# Editing a minibinder against a BsuPI domain protein

The target came from an intracellular proteinase inhibitor BsuPI domain-containing protein of *Fictibacillus*: MIGDGKKDDKKKQSPEGGKEERSGQDGQNGIVAGSIESTINIQEQQNAKGILFRYELKNQTEKEKVFQFSSSQKFDYVIKDKNGKIVYQYSKNHMFMQVLTSLKLKQADVFKQDILVNKLEPGAYTLEVWLTPTGETEDYRQKITFNWN

The starting binder had 92 residues: MEAMVRLIEELIRDMERIHREQRTRRAVIRQLRRLHRRQRRKGYRLAGGDPEFRRRVDLMLRYLRQAIRGLENGAESVDKEVFYAAMEEVLA

Folding the sequences together gives this model.
Amino acid sequence: MIGDGKKDDKKKQSPEGGKEERSGQDGQNGIVAGSIESTINIQEQQNAKGILFRYELKNQTEKEKVFQFSSSQKFDYVIKDKNGKIVYQYSKNHMFMQVLTSLKLKQADVFKQDILVNKLEPGAYTLEVWLTPTGETEDYRQKITFNWN
Amino acid sequence: MEAMVRLIEELIRDMERIHREQRTRRAVIRQLRRLHRRQRRKGYRLAGGDPEFRRRVDLMLRYLRQAIRGLENGAESVDKEVFYAAMEEVLA
């Protein structure tokens, strides 16, 4: 019955085969020239202030990109514990100004956003971060796991 | 202490309203500065000669000024968890 040719169909998935250049997969990007790459990395390991992460978008296309936002909020993040429970969400814990804003990324520009995380119980966590523009099909989502001691 | 709680509740309510209603960053900051002046005037009036109440008003005003300075320096939001914890410290 199963010619299994179906399993082989994965070989034909052309480029979507995983490591798709444009799919923001696992926080490693820059794999396709001509795309907007997002990343999330630890900039400062845990210290008295917390852990400092940096979320970045780099415009590797040949054209300027302008993101529009419905308020001063340009991104959101959640912190999930090892069971996937959300223990903190940025947007629920901030007062944003109800002003239309934008982010312009010229060719090769980089948007950088520092995220300081603290005040957790010891354990393993995931930070998941994304951009919140209006009118876009992608949200440049990234995630990174970390431990809090 | 009831008067201090009401002063802080009024402050938080009006901060949220200002963020929600004003349509430019400049207007938000201007209205928060006006709120700071109002809360200062009202807080000192309520304190009278009570040095402990006056100390709590001074602390409240300092934290409010810190939030305003953050926005003046480009912050896009006020962190509610940080601000509410600061207000709890004022009441402690």

The site centred on a target loop, Asn93 to Gln98, with Ser72 and Lys74 nearby. The binder met it with helices 1 and 2 and the loop leading into helix 4. All structures and outcomes were computed, and none was checked by experiment. Each trial edited the baseline, meaning the best binder so far.

## Trial 1: phenylalanine in place of Gln22

Gln22, in the loop after helix 1, grazed target Gln98 and Val99. The edit came out ahead in the prediction and became the baseline. Phe22 touched them just as lightly, but the pose shifted and binder Arg23 lost a hydrogen bond. These contacts did not explain the gain.

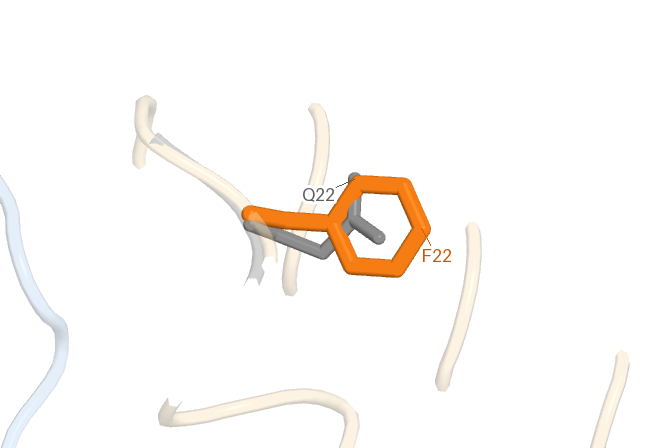
Phenylalanine (orange) in place of Gln22 (gray), with no target residue (otherwise blue) near enough to draw. Only one of the repeated predictions is pictured each time, with dashes for its possible hydrogen bonds; the description keeps to bonds found in a majority of the models.

## Trial 2: lysine in place of Arg20, phenylalanine in place of Glu76

Arg20 in helix 1 brushed target Gln98, while loop residue Glu76 contacted target Ser72 and formed a salt bridge with Lys74. Computed binding went down. Lys20 remained peripheral, and Phe76 lay against target Lys74 and Phe75, probably a poor exchange for the charge pair.

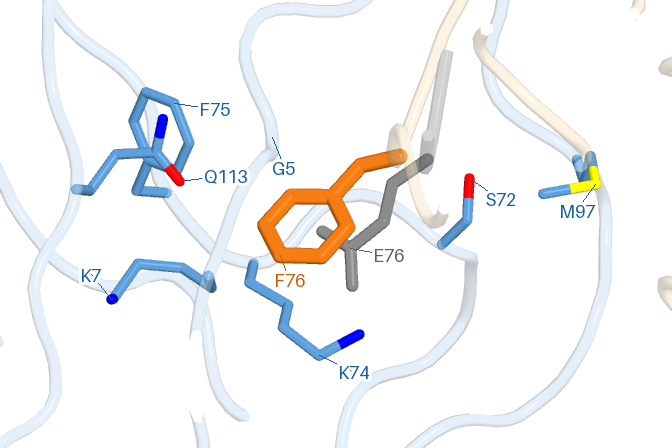
Phenylalanine in place of Glu76, near target Ser72, Lys74 and Phe75.

## Trial 3: methionine in place of His19, leucine in place of Lys80

His19 in helix 1 covered target Met95, Phe96 and Met97; Lys80 in helix 4 lay along target Asn93 to Met95. The modelled interface improved, and both edits were kept. Those contacts persisted, and a shifted pose brought binder Leu71 against target Met97. Flexible, nonpolar methionine plausibly suited this hydrophobic patch, although neither edit was tested alone.

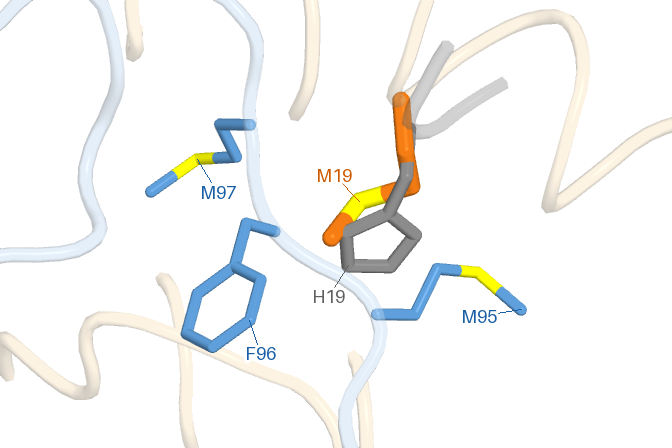
Methionine in place of His19, with target Met95, Phe96 and Met97.

## Trial 4: tyrosine in place of Arg25, tryptophan in place of Val28, lysine in place of Asp79

Arg25 and Val28 in helix 2 contacted target Met97, and loop residue Asp79 met target His94. The variant fell far behind in the prediction and could not be placed reliably. Crowding around Met97 or the charge reversal may have been responsible.

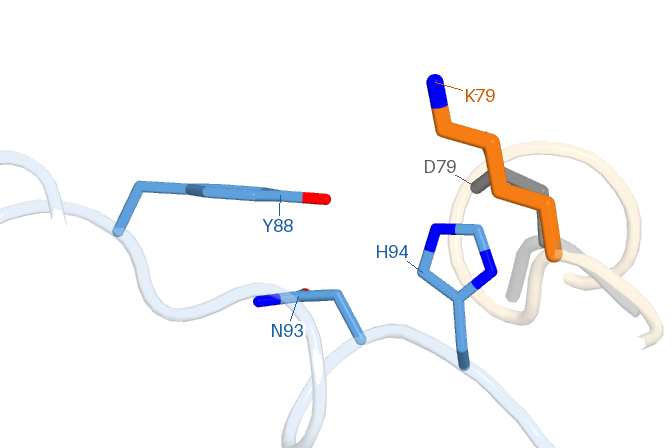
Lysine in place of Asp79, overlaid on the earlier pose near target Tyr88, Asn93 and His94.

## Trial 5: leucine in place of Ser77, histidine in place of Glu81

Loop residue Ser77 hydrogen-bonded to target His94 and touched Phe96; Glu81 in helix 4 skimmed target Tyr88 and Asn93. The pair was predicted to be severely damaging, leaving no dependable pose. Leucine lacks serine's hydroxyl and may also have been too large.

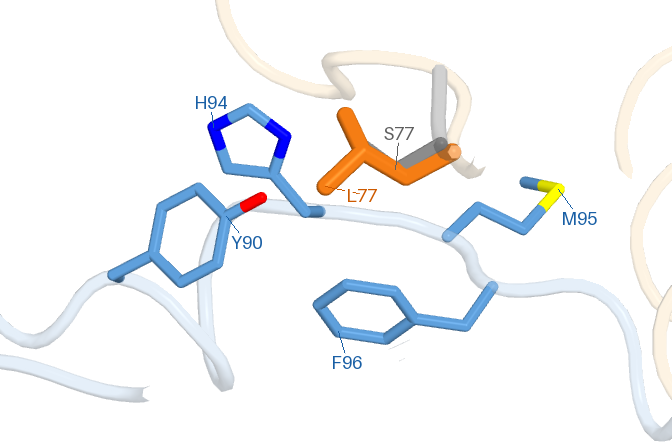
Leucine in place of Ser77, overlaid on the earlier pose near target Tyr90, His94 and Phe96.

## Trial 6: glutamine in place of Arg23, proline in place of Ala75, lysine in place of Leu80

In the binder's loops, Arg23 grazed target Gln98 and Val99, and Ala75 grazed Met97. Leu80 lined target Asn93 to Met95. Computed binding held steady, and the baseline stayed. Pro75 met target Phe75, Lys80 bonded to the backbone of target Lys92, and binder Ser77 switched its hydrogen bond from target His94 to Tyr90. Gains and losses perhaps cancelled.

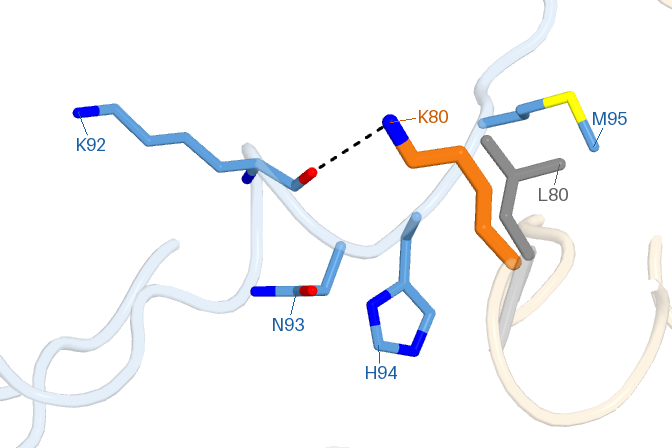
Lysine in place of Leu80, beside target Lys92 to Met95.

## Trial 7: lysine in place of Glu16, methionine in place of Arg20, aspartate in place of Glu76

Glu16 and Arg20 in helix 1 rested against target Met95 and Gln98 respectively, while Glu76 paired with target Lys74. The edits were predicted to be tolerated but were not kept. Met20 touched Gln98 more lightly, but Lys16 still met Met95 and Asp76 preserved the salt bridge, suggesting that either acid served.

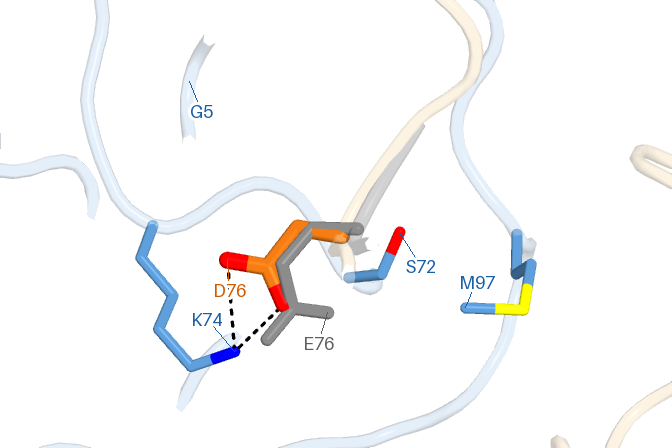
Aspartate in place of Glu76, near target Ser72 and Lys74.

## Trial 8: tyrosine in place of Met19, phenylalanine in place of Arg25

Met19 covered target Met95 to Met97, and Arg25 also touched Met97. The modelled interface deteriorated sharply. In a shifted pose, Tyr19 had no stable contact, Phe25 moved to target Met95, and binder Ser77 lost its bond to target His94. The rigid tyrosine may not have fitted methionine's space.

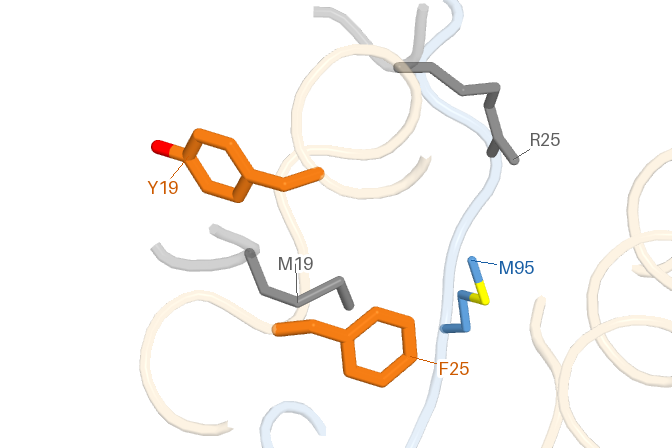
Tyrosine in place of Met19 and phenylalanine in place of Arg25, with target Met95.

## Trial 9: isoleucine in place of both Met19 and Val28

Met19 spanned the hydrophobic patch and shared a backbone hydrogen bond with target Gln98; Val28 touched target Met97. Computed binding dropped steeply. Ile28 kept its contact, whereas Ile19 lost target Phe96 and the hydrogen bond. Branching near the backbone probably hindered position 19.

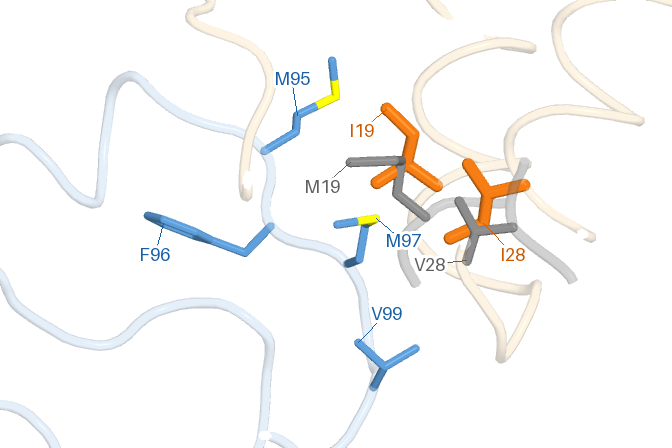
Isoleucine in place of Met19 and Val28, near target Met95 to Met97.

## Trial 10: aspartate in place of Val82

Val82 in helix 4 had no lasting contact with the target. This variant came out behind in the prediction, despite a new salt bridge to target Lys119. Aspartate is a poor helix former and may have unsettled the binder itself.

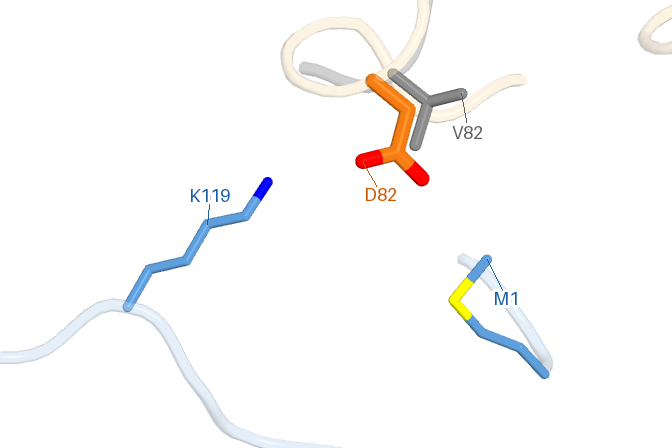
Aspartate in place of Val82, with target Met1 and Lys119.

## Trial 11: arginine in place of Glu76, alanine in place of Asp79

These loop acids contacted the target, Glu76 at Ser72 and Lys74, Asp79 at His94. Replacing them was predicted to be highly damaging, and no trustworthy pose emerged. Arginine could have repelled Lys74, though the loss of Asp79 may also have mattered.

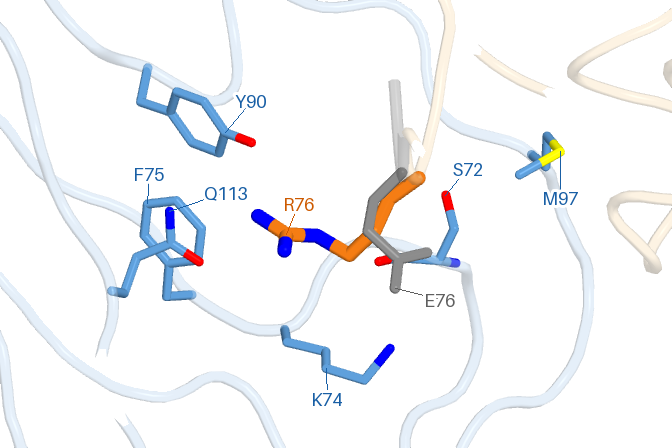
Arginine in place of Glu76, overlaid on the earlier pose near target Ser72 and Lys74.

## Trial 12: histidine in place of Met19, glycine in place of Phe22, lysine in place of Leu80

Met19 and Leu80 together covered target Asn93 to Met97, while Phe22 brushed target Gln98 and Val99. The modelled interface deteriorated greatly. Lys80 retained leucine's contacts, but neither His19 nor binder Leu71 lay against target Met97. Poorer packing there, or a loop loosened by glycine, could explain the loss.

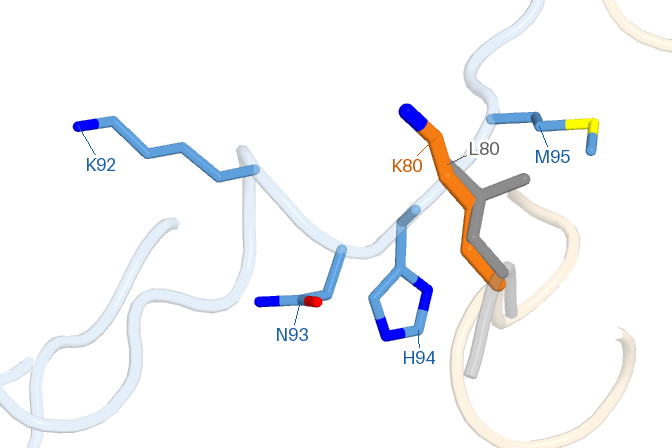
Lysine in place of Leu80, alongside target Lys92 to Met95.

## Trial 13: isoleucine in place of Arg23, arginine in place of Glu76

Arg23 sat at the fringe of target Gln98 and Val99, and Glu76 held target Ser72 and Lys74. Computed binding went far down. Ile23 stayed marginal, but the pose shifted and Arg76 left both partners, only grazing target Gly3. Charge repulsion again seemed likely.

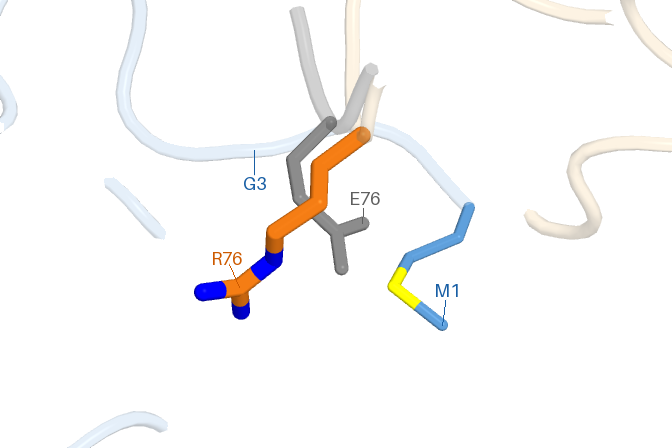
Arginine in place of Glu76, with target Met1 and Gly3.

## Trial 14: asparagine in place of Arg20, aspartate in place of Glu76, glycine in place of Glu81

Arg20 contacted target Gln98, Glu76 paired with target Lys74, and Glu81 skimmed target Tyr88 and Asn93. The combination was predicted to be advantageous and became the baseline. Asn20 and Asp76 kept their predecessors' contacts, Gly81 brushed only Asn93, and binder Leu71 left target Met97. Nothing here explained the gain or singled out one edit.

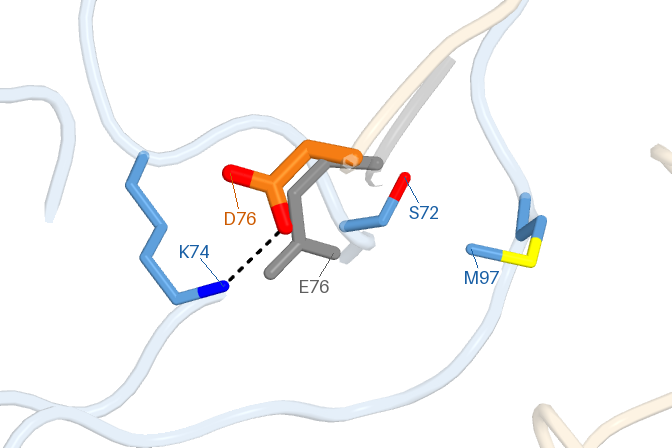
Aspartate in place of Glu76, with target Ser72, Lys74 and Met97.

## Trial 15: lysine in place of Leu80

Leu80 lay along target Asn93 to Met95, bonding backbone to backbone with Asn93. The variant came out level in the prediction, so leucine stayed. Lysine kept these contacts and added a hydrogen bond to the backbone of target Lys92. This indifference suggested that Met19 had driven the gain in trial 3.

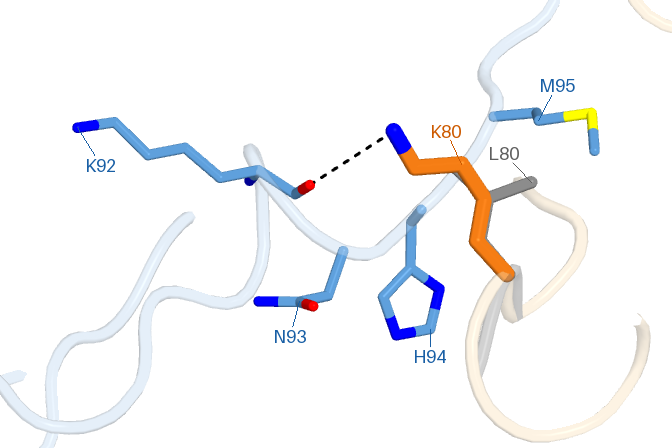
Lysine in place of Leu80, next to target Lys92 to Met95.

## Trial 16: tyrosine in place of Asn20, asparagine in place of Val78

Asn20 touched target Gln98, and loop residue Val78 shared a backbone hydrogen bond with target Met95. The design came out far behind in the prediction. Both contacts survived, leaving the cause unclear, although valine may have better supported an extended backbone.

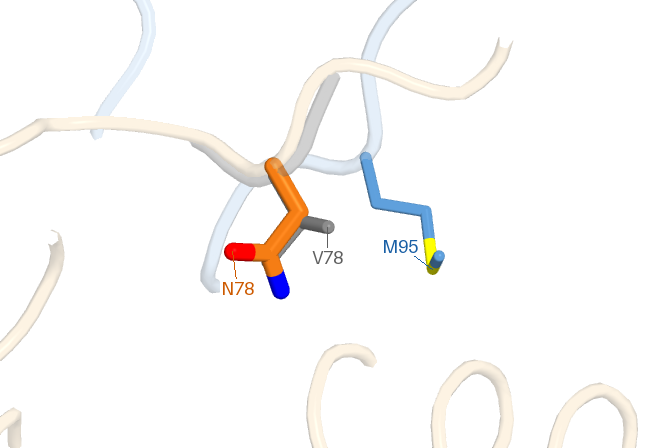
Asparagine in place of Val78, beside target Met95.

## Trial 17: tryptophan in place of Arg25

Arg25 leaned against target Met97. Computed binding was essentially unchanged, and the baseline stood. Trp25 made the same contact, which apparently needed no charge. This hinted that the losses in trials 4 and 8 arose at other positions.

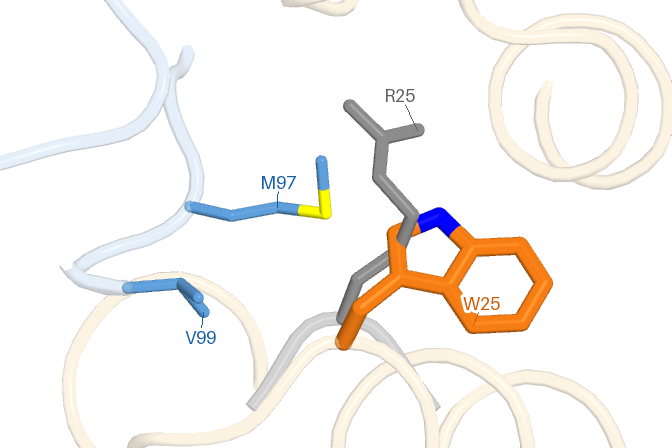
Tryptophan in place of Arg25, near target Met97 and Val99.

## Trial 18: glutamine in place of both Glu16 and Met19

Glu16 by now only grazed target Met95, while Met19 still covered the hydrophobic patch. The edits were predicted to be very damaging, and the binder's placement became uncertain. Since position 16 had accepted lysine, a polar amide at position 19 was the likelier cause.

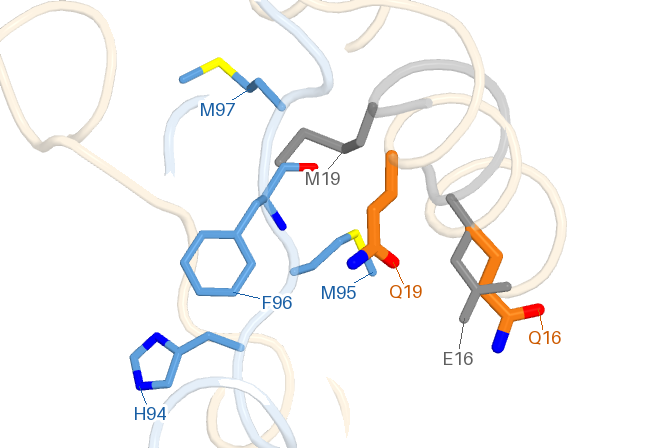
Glutamine in place of Glu16 and Met19, overlaid on the earlier pose near target His94 to Met97.

## The resulting design and the target's preferences

The best design came from trial 14: MEAMVRLIEELIRDMERIMNEFRTRRAVIRQLRRLHRRQRRKGYRLAGGDPEFRRRVDLMLRYLRQAIRGLENGADSVDLGVFYAAMEEVLA

It carried Met19, Asn20, Phe22, Asp76, Leu80 and Gly81, and came out far ahead of the start in the prediction, with a confidently modelled interface.

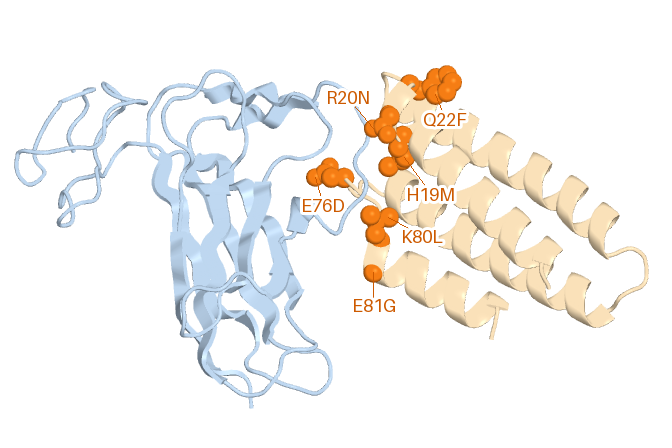
The final complex, with the target pale blue, the binder pale orange and side chains changed from the start as orange spheres.

The predictions favored a flexible, unbranched, nonpolar side chain at binder position 19, against target Met95 to Met97, and an acid at position 76, facing target Lys74. Backbone hydrogen bonds from binder positions 19, 78 and 80 held the target loop. Small, polar Ser77 and Asp79, both against target His94, seemed worth preserving, as did binder Val28 and Val78, though none was edited alone. Phenylalanine was favored at position 22 despite little contact. Position 25 accepted arginine or tryptophan, and position 80 leucine or lysine.

The predictions disfavored designs with aromatic, branched or polar residues at position 19, phenylalanine or arginine at 76, or aspartate at 82, where even a new salt bridge came with lower computed binding.